# Designing a nanobody against a bacterial mRNA interferase

The starting design is a 120-residue nanobody that rests its CDR3 loop and one framework face against strands and loops of a bacterial mRNA interferase.

Target sequence: MTEPRKTPKCGEVWWVDLEPVKGREQGGRRPCLIVSVDEFNRLPHGLVWTVPITSNIRFKHAFAVTARPPDGGLKVESLILAHQLRTLSTERLAKRAGVIPNAVFDEVKKRLALALGF

Starting nanobody: EVQLAESGGGLVEPGGSLRLSCAASGRTFRSYRMGWGRQAPGKQRELVATITSSGKAHYVDSVKGRFTISRDNAKNTVYLQMNSLKPEDTAVYYCNADDESEPWSDNDSWGQGTQVTVSS

Predicted complex (target, then binder):
């Protein structure tokens, strides 16, 4: 029996299994925001472009966008770190948390455009 | 280890009100972050309101000003007062509980749900 294919959508928040972290099971799963468009996400390559989300609000800076609960299924005030763009395999996506509001996502897009020179 | 039972759903006309209740079992209710999510037909479940163990409430913009989450720690109960209901509020509403000891947890608990239908 095959598992249903995960089909992440642009603007969704997902819990992801990252590289193993030393000594802590919970430290290996973190939320991320899907920033690649739906057309890219549907391609058979099994890849998405993501930015990480952190609960450590001390990381506030020009490329961080504040997300407030319960947006995106987040439970605490969080920062979306637009400068840490990363390609992930969809196999690393564990569980959908929710979708971020368009206004918050637009702020993320502005930071990405700035960082990439668009 | 927490068990959640929702009640108070029903059929209501647009502009009407409903109050949902969620009874939680377990000695740790006081330390839990509680919430309500909803799943509209054909859509995925989304959180709409949360309340911390200390009583701080948060809402998505679409319900802010119309919905009020509250908790009664003596009764181990969380409530959602829903006013000015709209057809787009039609959904199964689920109670949510999460241990506040970790800021990140994908291991929260959900209730069985209660149907809210807003229709003329």
């Amino acid at each position: 029996m095959t598992e249903p294919r995960k089909t992440p959508k642009c603007g969704e928040v997902w819990w992801v299994d990252l590289e193993p972290v030393k000594g802590r099971e919970q430290g290996g799963r973190r939320p991320c925001l899907i920033v690649s468009v739906d057309e890219f996400n549907r391609l058979p390559h099994g890849l998405v472009w993501t930015v990480p989300i952190t609960s450590n609000i001390r990381f506030k800076h020009a490329f961080a966008v504040t997300a407030r609960p319960p947006d995106g299924g987040l439970k605490v005030e969080s920062l979306i770190l637009a400068h840490q763009l990363r390609t992930l395999s969809t196999e690393r996506l564990a569980k959908r948390a929710g979708v971020i509001p368009n206004a918050v996502f637009d702020e993320v897009k502005k930071r990405l455009a700035l960082a990439l020179g668009f | 280890e927490v068990q959640l039972a929702e009640s108070g759903g029903g059929l209501v006309e647009p502009g009407g009100s409903l109050r949902l209740s969620c009874a939680a079992s377990g000695r740790t209710f006081r330390s839990y972050r509680m919430g309500w999510g909803r799943q509209a037909p054909g859509k995925q479940r989304e959180l709409v309101a949360t309340i911390t163990s200390s009583g701080k409430a948060h809402y998505v913009d679409s319900v802010k000003g119309r919905f009020t989450i509250s908790r009664d720690n003596a009764k181990n109960t969380v409530y959602l007062q829903m006013n000015s209901l709209k057809p787009e509020d039609t959904a199964v509403y689920y109670c949510n509980a999460d241990d506040e000891s970790e800021p990140w947890s994908d291991n929260d608990s959900w209730g069985q749900g209660t149907q809210v239908t807003v229709s003329s």

All structures and binding outcomes here are computed, not measured. Numbering runs sequentially along each chain, with no antibody scheme.

In CDR3, Trp104 lies against target Trp15, Pro31, Ile53, Thr54 and Ser55, while Asp98, Asp106 and Asp108 of the same loop form salt bridges with the target's Arg29, Lys75 and Lys95. Binder Leu47, His58 and Val60 cover the target loop around Pro69 and Pro70, and framework Glu46 pairs with target Arg96.

Each step makes replacements in the baseline, the best nanobody so far.

## 1. Tyr59 to Trp, Ser105 to Val, Asp106 to Lys

The variant with Tyr59 to Trp, Ser105 to Val and Asp106 to Lys is predicted to associate far less readily than the baseline, and has no reliable pose. The first two positions only graze the target, whereas Asp106 pairs with target Arg29. Lysine there may be repelled, though its effect is not isolated.

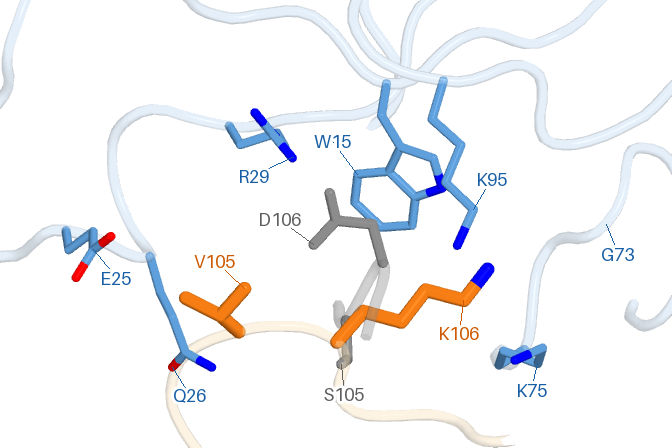
Asp106 to Lys and Ser105 to Val, overlaid on the baseline pose near target Trp15 and Arg29, with old side chains gray, new ones orange and target residues blue. Only one of the repeated predictions is pictured each time, with dashes for its possible hydrogen bonds; only those that persist from model to model count as bonds in the text.

## 2. His58 to Tyr

Applied to the baseline, His58 to Tyr is predicted to be roughly binding-neutral, so histidine stays. Either ring at this CDR2 position rests on target Pro69, and tyrosine gains no new partner.

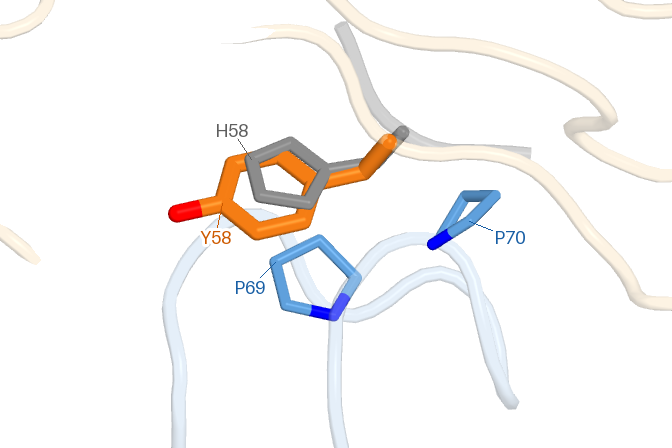
His58 to Tyr beside target Pro69 and Pro70.

## 3. Asp106 to Pro

Relative to the baseline, Asp106 to Pro seems to favor complex formation in the model, and it is carried forward. Proline gives up the salt bridge to target Arg29 but keeps the packing against target Trp15 and Arg29 and the backbone hydrogen bond to target Lys95. Its ring may stiffen CDR3 in a suitable shape.

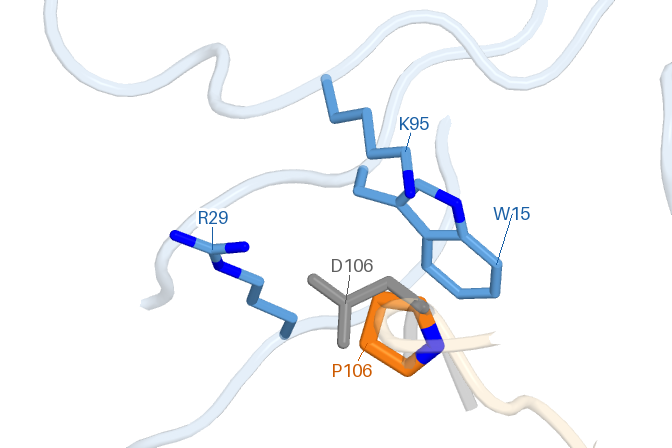
Asp106 to Pro with target Trp15, Arg29 and Lys95.

## 4. Asp98 to Gln

Asp98 to Gln gives what is predicted to be a much worse binder, with no convincing placement on the target. This CDR3 aspartate forms a salt bridge with target Lys75. Glutamine is longer and uncharged, so the loss of that pairing is a likely cause.

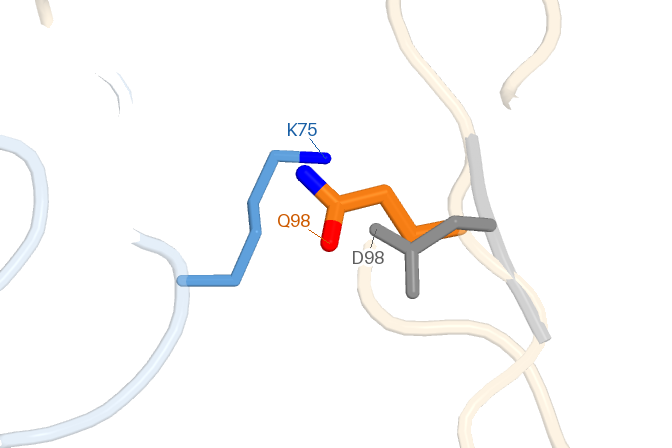
Asp98 to Gln, overlaid on the baseline pose beside target Lys75.

## 5. Ser105 to Tyr

The expectation is that Ser105 to Tyr greatly weakens binding. The CDR3 serine only brushes target Trp15, and the variant yields no dependable structure. Lost contacts hardly explain this, but a bulky ring may not fit the bound loop.

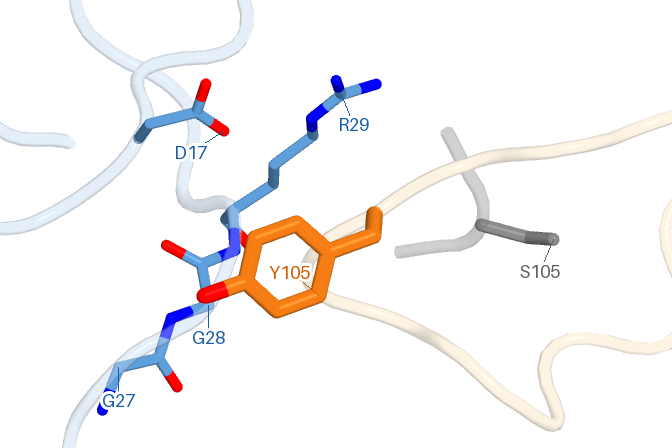
Ser105 to Tyr, overlaid on the baseline pose near target Asp17, Gly28 and Arg29.

## 6. Ser105 to Thr, Asn107 to Gly, Asp108 to Phe

Together, Ser105 to Thr, Asn107 to Gly and Asp108 to Phe likely disfavor complex formation, by a wide computed margin. The nanobody adopts a different pose, with Thr105 making a backbone hydrogen bond to target Arg30 and Gly107 just reaching that residue. Phe108 lies on target Gly28, and the aspartate's salt bridges to target Lys75 and Lys95 are gone. Their loss could drive the shift, as could the flexibility of glycine.

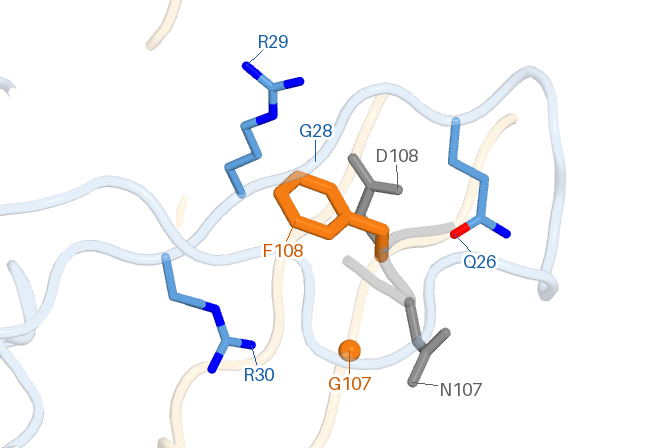
Asp108 to Phe and Asn107 to Gly near target Gly28 and Arg30, with the old binder laid onto the new pose.

## 7. Trp104 to Gln, Ser105 to Phe, Asp108 to Tyr

With Trp104 to Gln, Ser105 to Phe and Asp108 to Tyr, the modelled nanobody associates far less readily and finds no clear pose. It gives up both the broad ring against target Trp15 and Pro31 and the charge facing target Lys75 and Lys95. It also adds bulk at 105, as in step 5, so any of the three could be responsible.

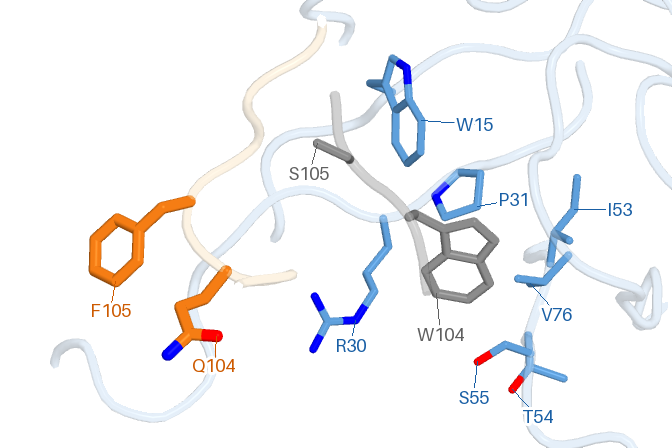
Trp104 to Gln and Ser105 to Phe, overlaid on the baseline pose near target Trp15, Pro31 and Ile53.

## 8. His58 to Ile

Applied to the baseline, His58 to Ile strongly disfavors predicted binding and leaves the pose uncertain. Since tyrosine is tolerated here, target Pro69 may be better matched by a flat side chain than by a branched aliphatic one.

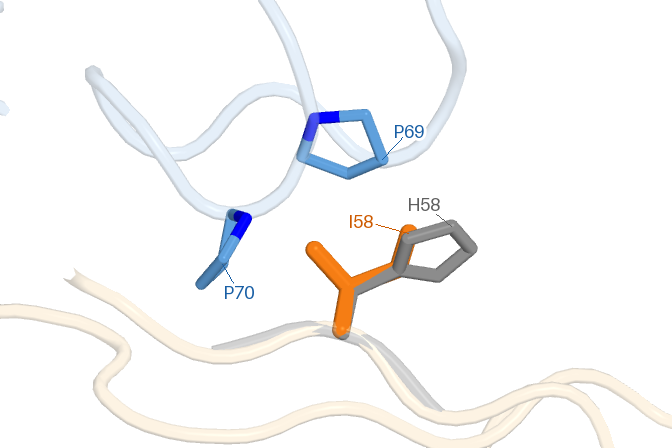
His58 to Ile, overlaid on the baseline pose beside target Pro69 and Pro70.

## 9. Thr50 to Arg

Relative to the baseline, Thr50 to Arg seems to sharply disfavor complex formation, with no trustworthy pose predicted. The CDR2 threonine lightly touches target Pro70 and Lys75. A long, positive arginine could crowd that loop and repel the lysine.

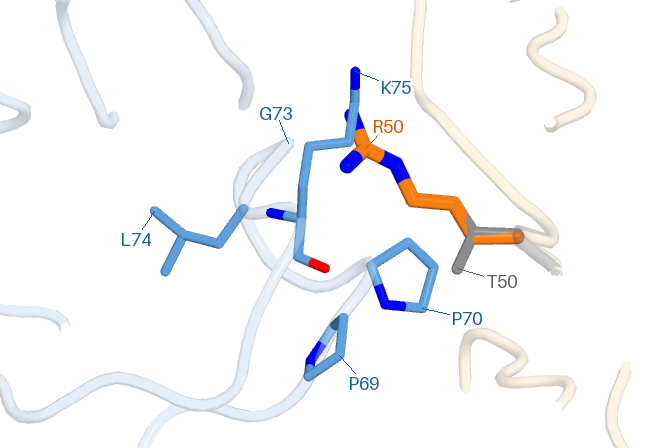
Thr50 to Arg, overlaid on the baseline pose near target Pro70 and Lys75.

## 10. Glu102 to Lys, Trp104 to Tyr

Glu102 to Lys with Trp104 to Tyr is predicted to make a better binder, which becomes the baseline. Tyrosine keeps most of the tryptophan's packing, trading target Ile53 for Val76, and adds hydrogen bonds to target Ser78 and the backbone of target Thr54 and Ser55. A ring tipped with a hydroxyl appears to suit this partly polar patch. Binder position 102 has no lasting contact before or after, although its charge reversal may contribute.

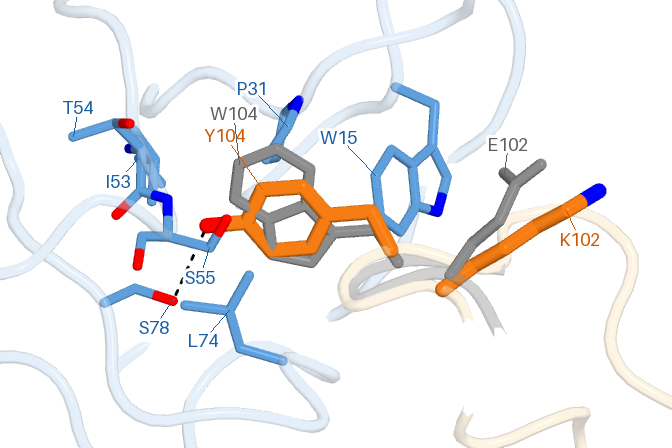
Trp104 to Tyr and Glu102 to Lys with target Trp15, Thr54, Ser55 and Ser78.

## 11. Tyr104 to Leu, Asn107 to Ser

Tyr104 to Leu with Asn107 to Ser is expected to weaken binding greatly, and no credible pose emerges. A leucine side chain cannot supply the tyrosine's hydrogen bonds. Binder Asn107 only skims target Lys95, but its replacement may matter too.

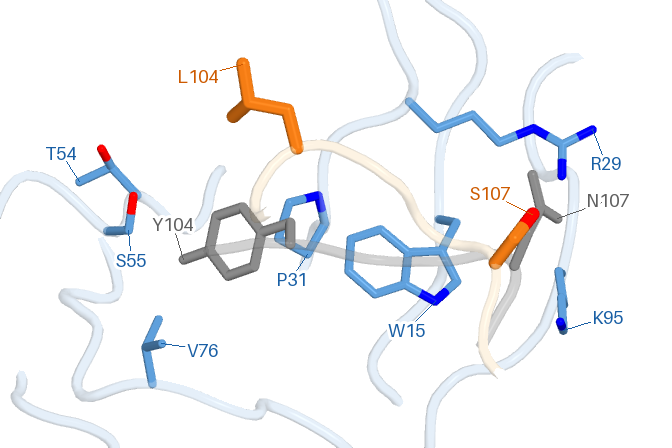
Tyr104 to Leu and Asn107 to Ser, overlaid on the baseline pose near target Trp15, Ser55 and Lys95.

## 12. Asn107 to Gln

Asn107 to Gln alone likely disfavors complex formation, with a large computed loss and an unresolved pose. The asparagine's faint contact with target Lys95 does not explain this. Glutamine keeps the amide, so its extra length may disturb CDR3.

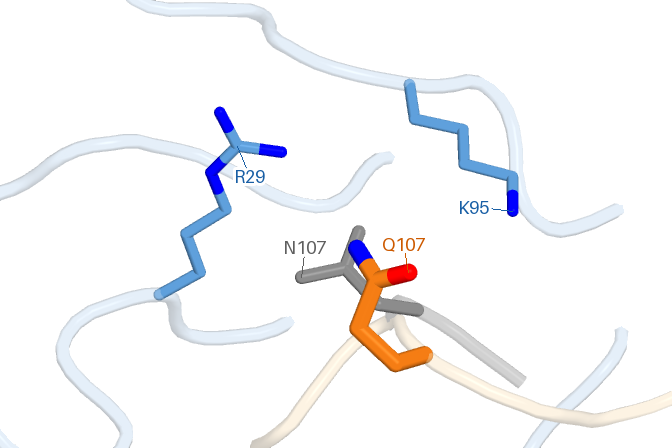
Asn107 to Gln near target Arg29 and Lys95.

## 13. Thr52 to Ile, Pro103 to Ala

The variant with Thr52 to Ile and Pro103 to Ala is predicted to associate much less readily, and cannot be placed reliably. Thr52 in CDR2 has no consistent target contact, while Pro103 in CDR3 leans on target Ser55 and Val76. Reduced packing or an altered CDR2 could be the cause, and this step cannot separate them.

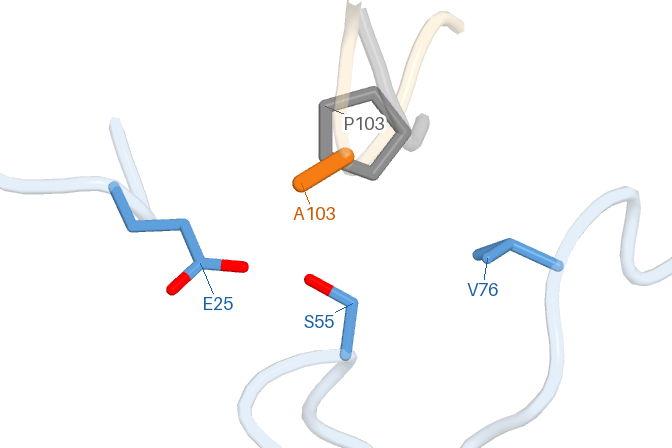
Pro103 to Ala near target Glu25, Ser55 and Val76.

## 14. Arg33 to Asp

Applied to the baseline, Arg33 to Asp heavily disfavors modelled binding, leaving no well-defined pose. This CDR1 arginine lies against target Lys75 despite their like charges. An acid might seem a better partner, but aspartate may be too short to keep the packing.

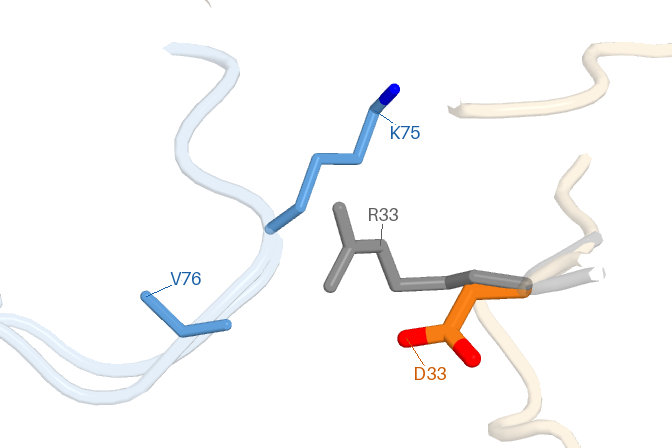
Arg33 to Asp, overlaid on the baseline pose beside target Lys75 and Val76.

## 15. Arg33 to Lys, Tyr104 to Ala, Asp108 to Tyr

Relative to the baseline, Arg33 to Lys, Tyr104 to Ala and Asp108 to Tyr seem to strongly disfavor complex formation, and the predicted pose is unreliable. Alanine removes the hydrogen-bonding ring, while the other replacements alter two partners of target Lys75. Their separate costs are unknown.

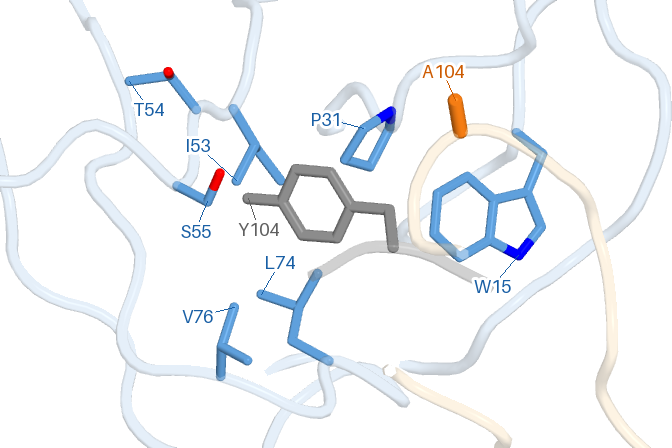
Tyr104 to Ala, overlaid on the baseline pose among target Trp15, Pro31, Thr54 and Val76.

## 16. Tyr59 to Lys, Ser105 to Asn, Asp108 to Leu

Combining Tyr59 to Lys, Ser105 to Asn and Asp108 to Leu is predicted to give a far worse binder with no settled pose. Leucine cannot keep the aspartate's salt bridge to target Lys75. The other two positions make only marginal contact, but step 5 shows that such positions can still matter.

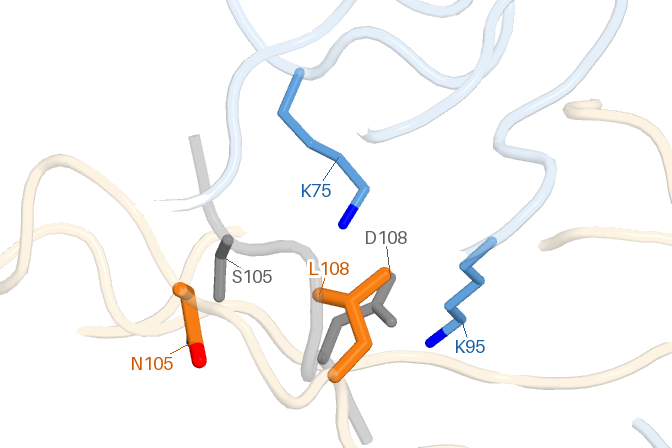
Asp108 to Leu and Ser105 to Asn, overlaid on the baseline pose near target Lys75 and Lys95.

## 17. His58 to Asn, Pro103 to Ala, Tyr104 to Leu

The expectation is that His58 to Asn, Pro103 to Ala and Tyr104 to Leu together weaken binding severely. Asn58 still meets target Pro69, but Ala103 scarcely reaches target Ser55 and Val76. Leu104 keeps the tyrosine's packing partners without its hydrogen bonds, suggesting that those bonds matter. Farther away, binder Glu46 loses its hydrogen bond to the backbone of target Val99, and binder Leu47 parts from target Gly73.

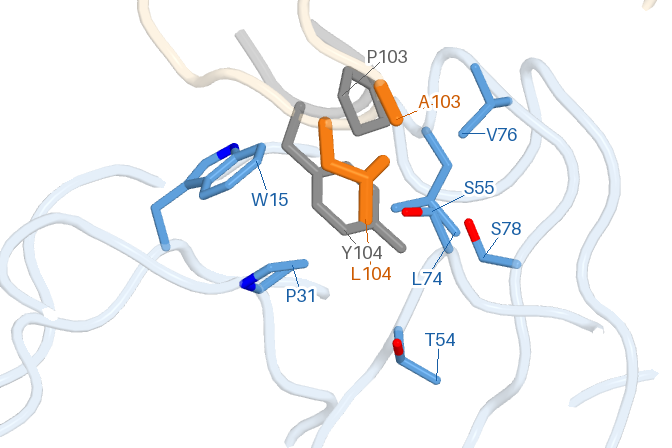
Tyr104 to Leu and Pro103 to Ala with target Trp15, Ser55, Val76 and Ser78.

## 18. Pro106 to Asp

Pro106 to Asp likely leaves complex formation about unaffected in the model, so proline stays. Aspartate regains packing and a salt bridge with target Arg29 and keeps the contacts with target Trp15 and Lys95. Proline's advantage in step 3 may therefore depend on the rest of CDR3, which has since changed.

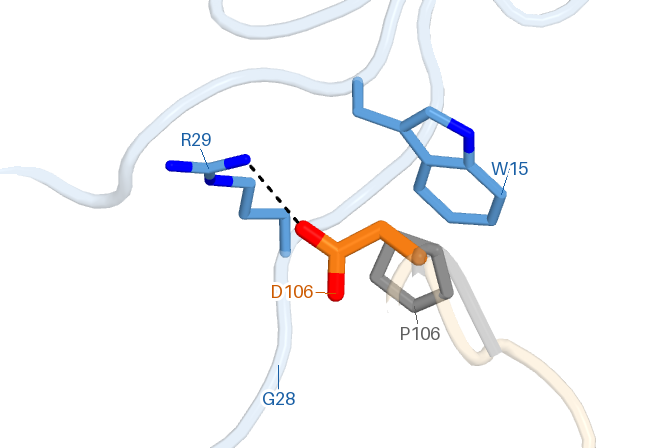
Pro106 to Asp beside target Trp15, Gly28 and Arg29.

## 19. Ser31 to Ala, Pro103 to Ala, Asn107 to Asp

The variant with Ser31 to Ala, Pro103 to Ala and Asn107 to Asp is predicted to associate more readily than the baseline, and all three are kept. Position 31 in CDR1 has no stable target contact either way, and Ala103 retains packing with target Val76 but not Ser55. Asp107 keeps the asparagine's size and brings a negative charge near target Arg29 and Lys95. That attraction may help, but the contacts are slight and no replacement is isolated.

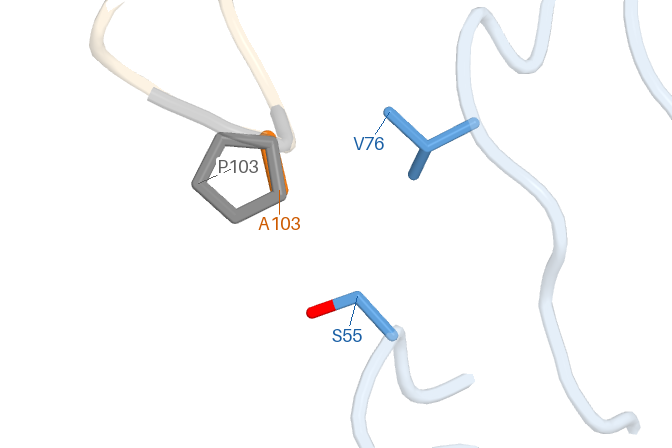
Pro103 to Ala beside target Ser55 and Val76.

## What the target wants from a binder

The best design comes from step 19 and is predicted to bind far better than the start. It carries Ser31 to Ala, Glu102 to Lys, Pro103 to Ala, Trp104 to Tyr, Asp106 to Pro and Asn107 to Asp.

Final nanobody: EVQLAESGGGLVEPGGSLRLSCAASGRTFRAYRMGWGRQAPGKQRELVATITSSGKAHYVDSVKGRFTISRDNAKNTVYLQMNSLKPEDTAVYYCNADDESKAYSPDDSWGQGTQVTVSS

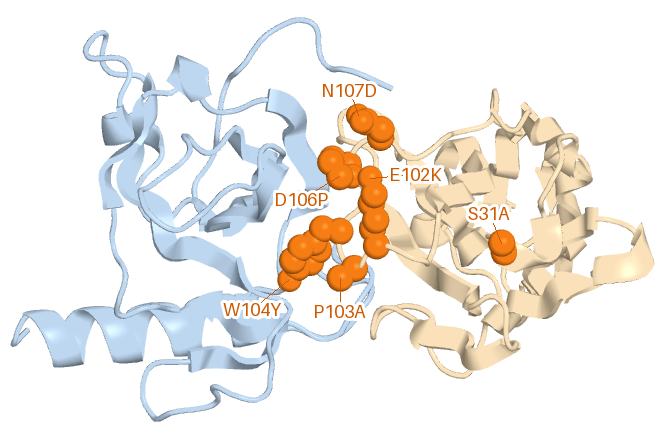
The whole final complex, with the target pale blue, the binder pale orange and side chains that differ from the start as orange spheres.

The predictions favor an aromatic residue at binder position 104, particularly tyrosine, which packs against target Trp15, Pro31 and Val76 while hydrogen bonding to target Thr54, Ser55 and Ser78. They also favor acids facing the target's basic residues: binder Asp98 at target Lys75, binder Asp108 at target Lys75 and Lys95, and binder Glu46 at target Arg96. The evidence is direct for Asp98, comes from combined replacements for Asp108, and rests on contacts alone for Glu46.

Elsewhere on the binder, they favor histidine or tyrosine at 58 against target Pro69, arginine at 33, and proline or aspartate at 106, both of which preserve the backbone hydrogen bond to target Lys95. Framework Leu47 and Val60, never varied, cover target Pro70.

The predictions argue against removing the ring at 104, neutralizing the acids around target Lys75, or enlarging the binder's side chains at 50, 105 and 107. These three hardly touch the target, yet a single larger residue at each brings a steep loss in predicted binding.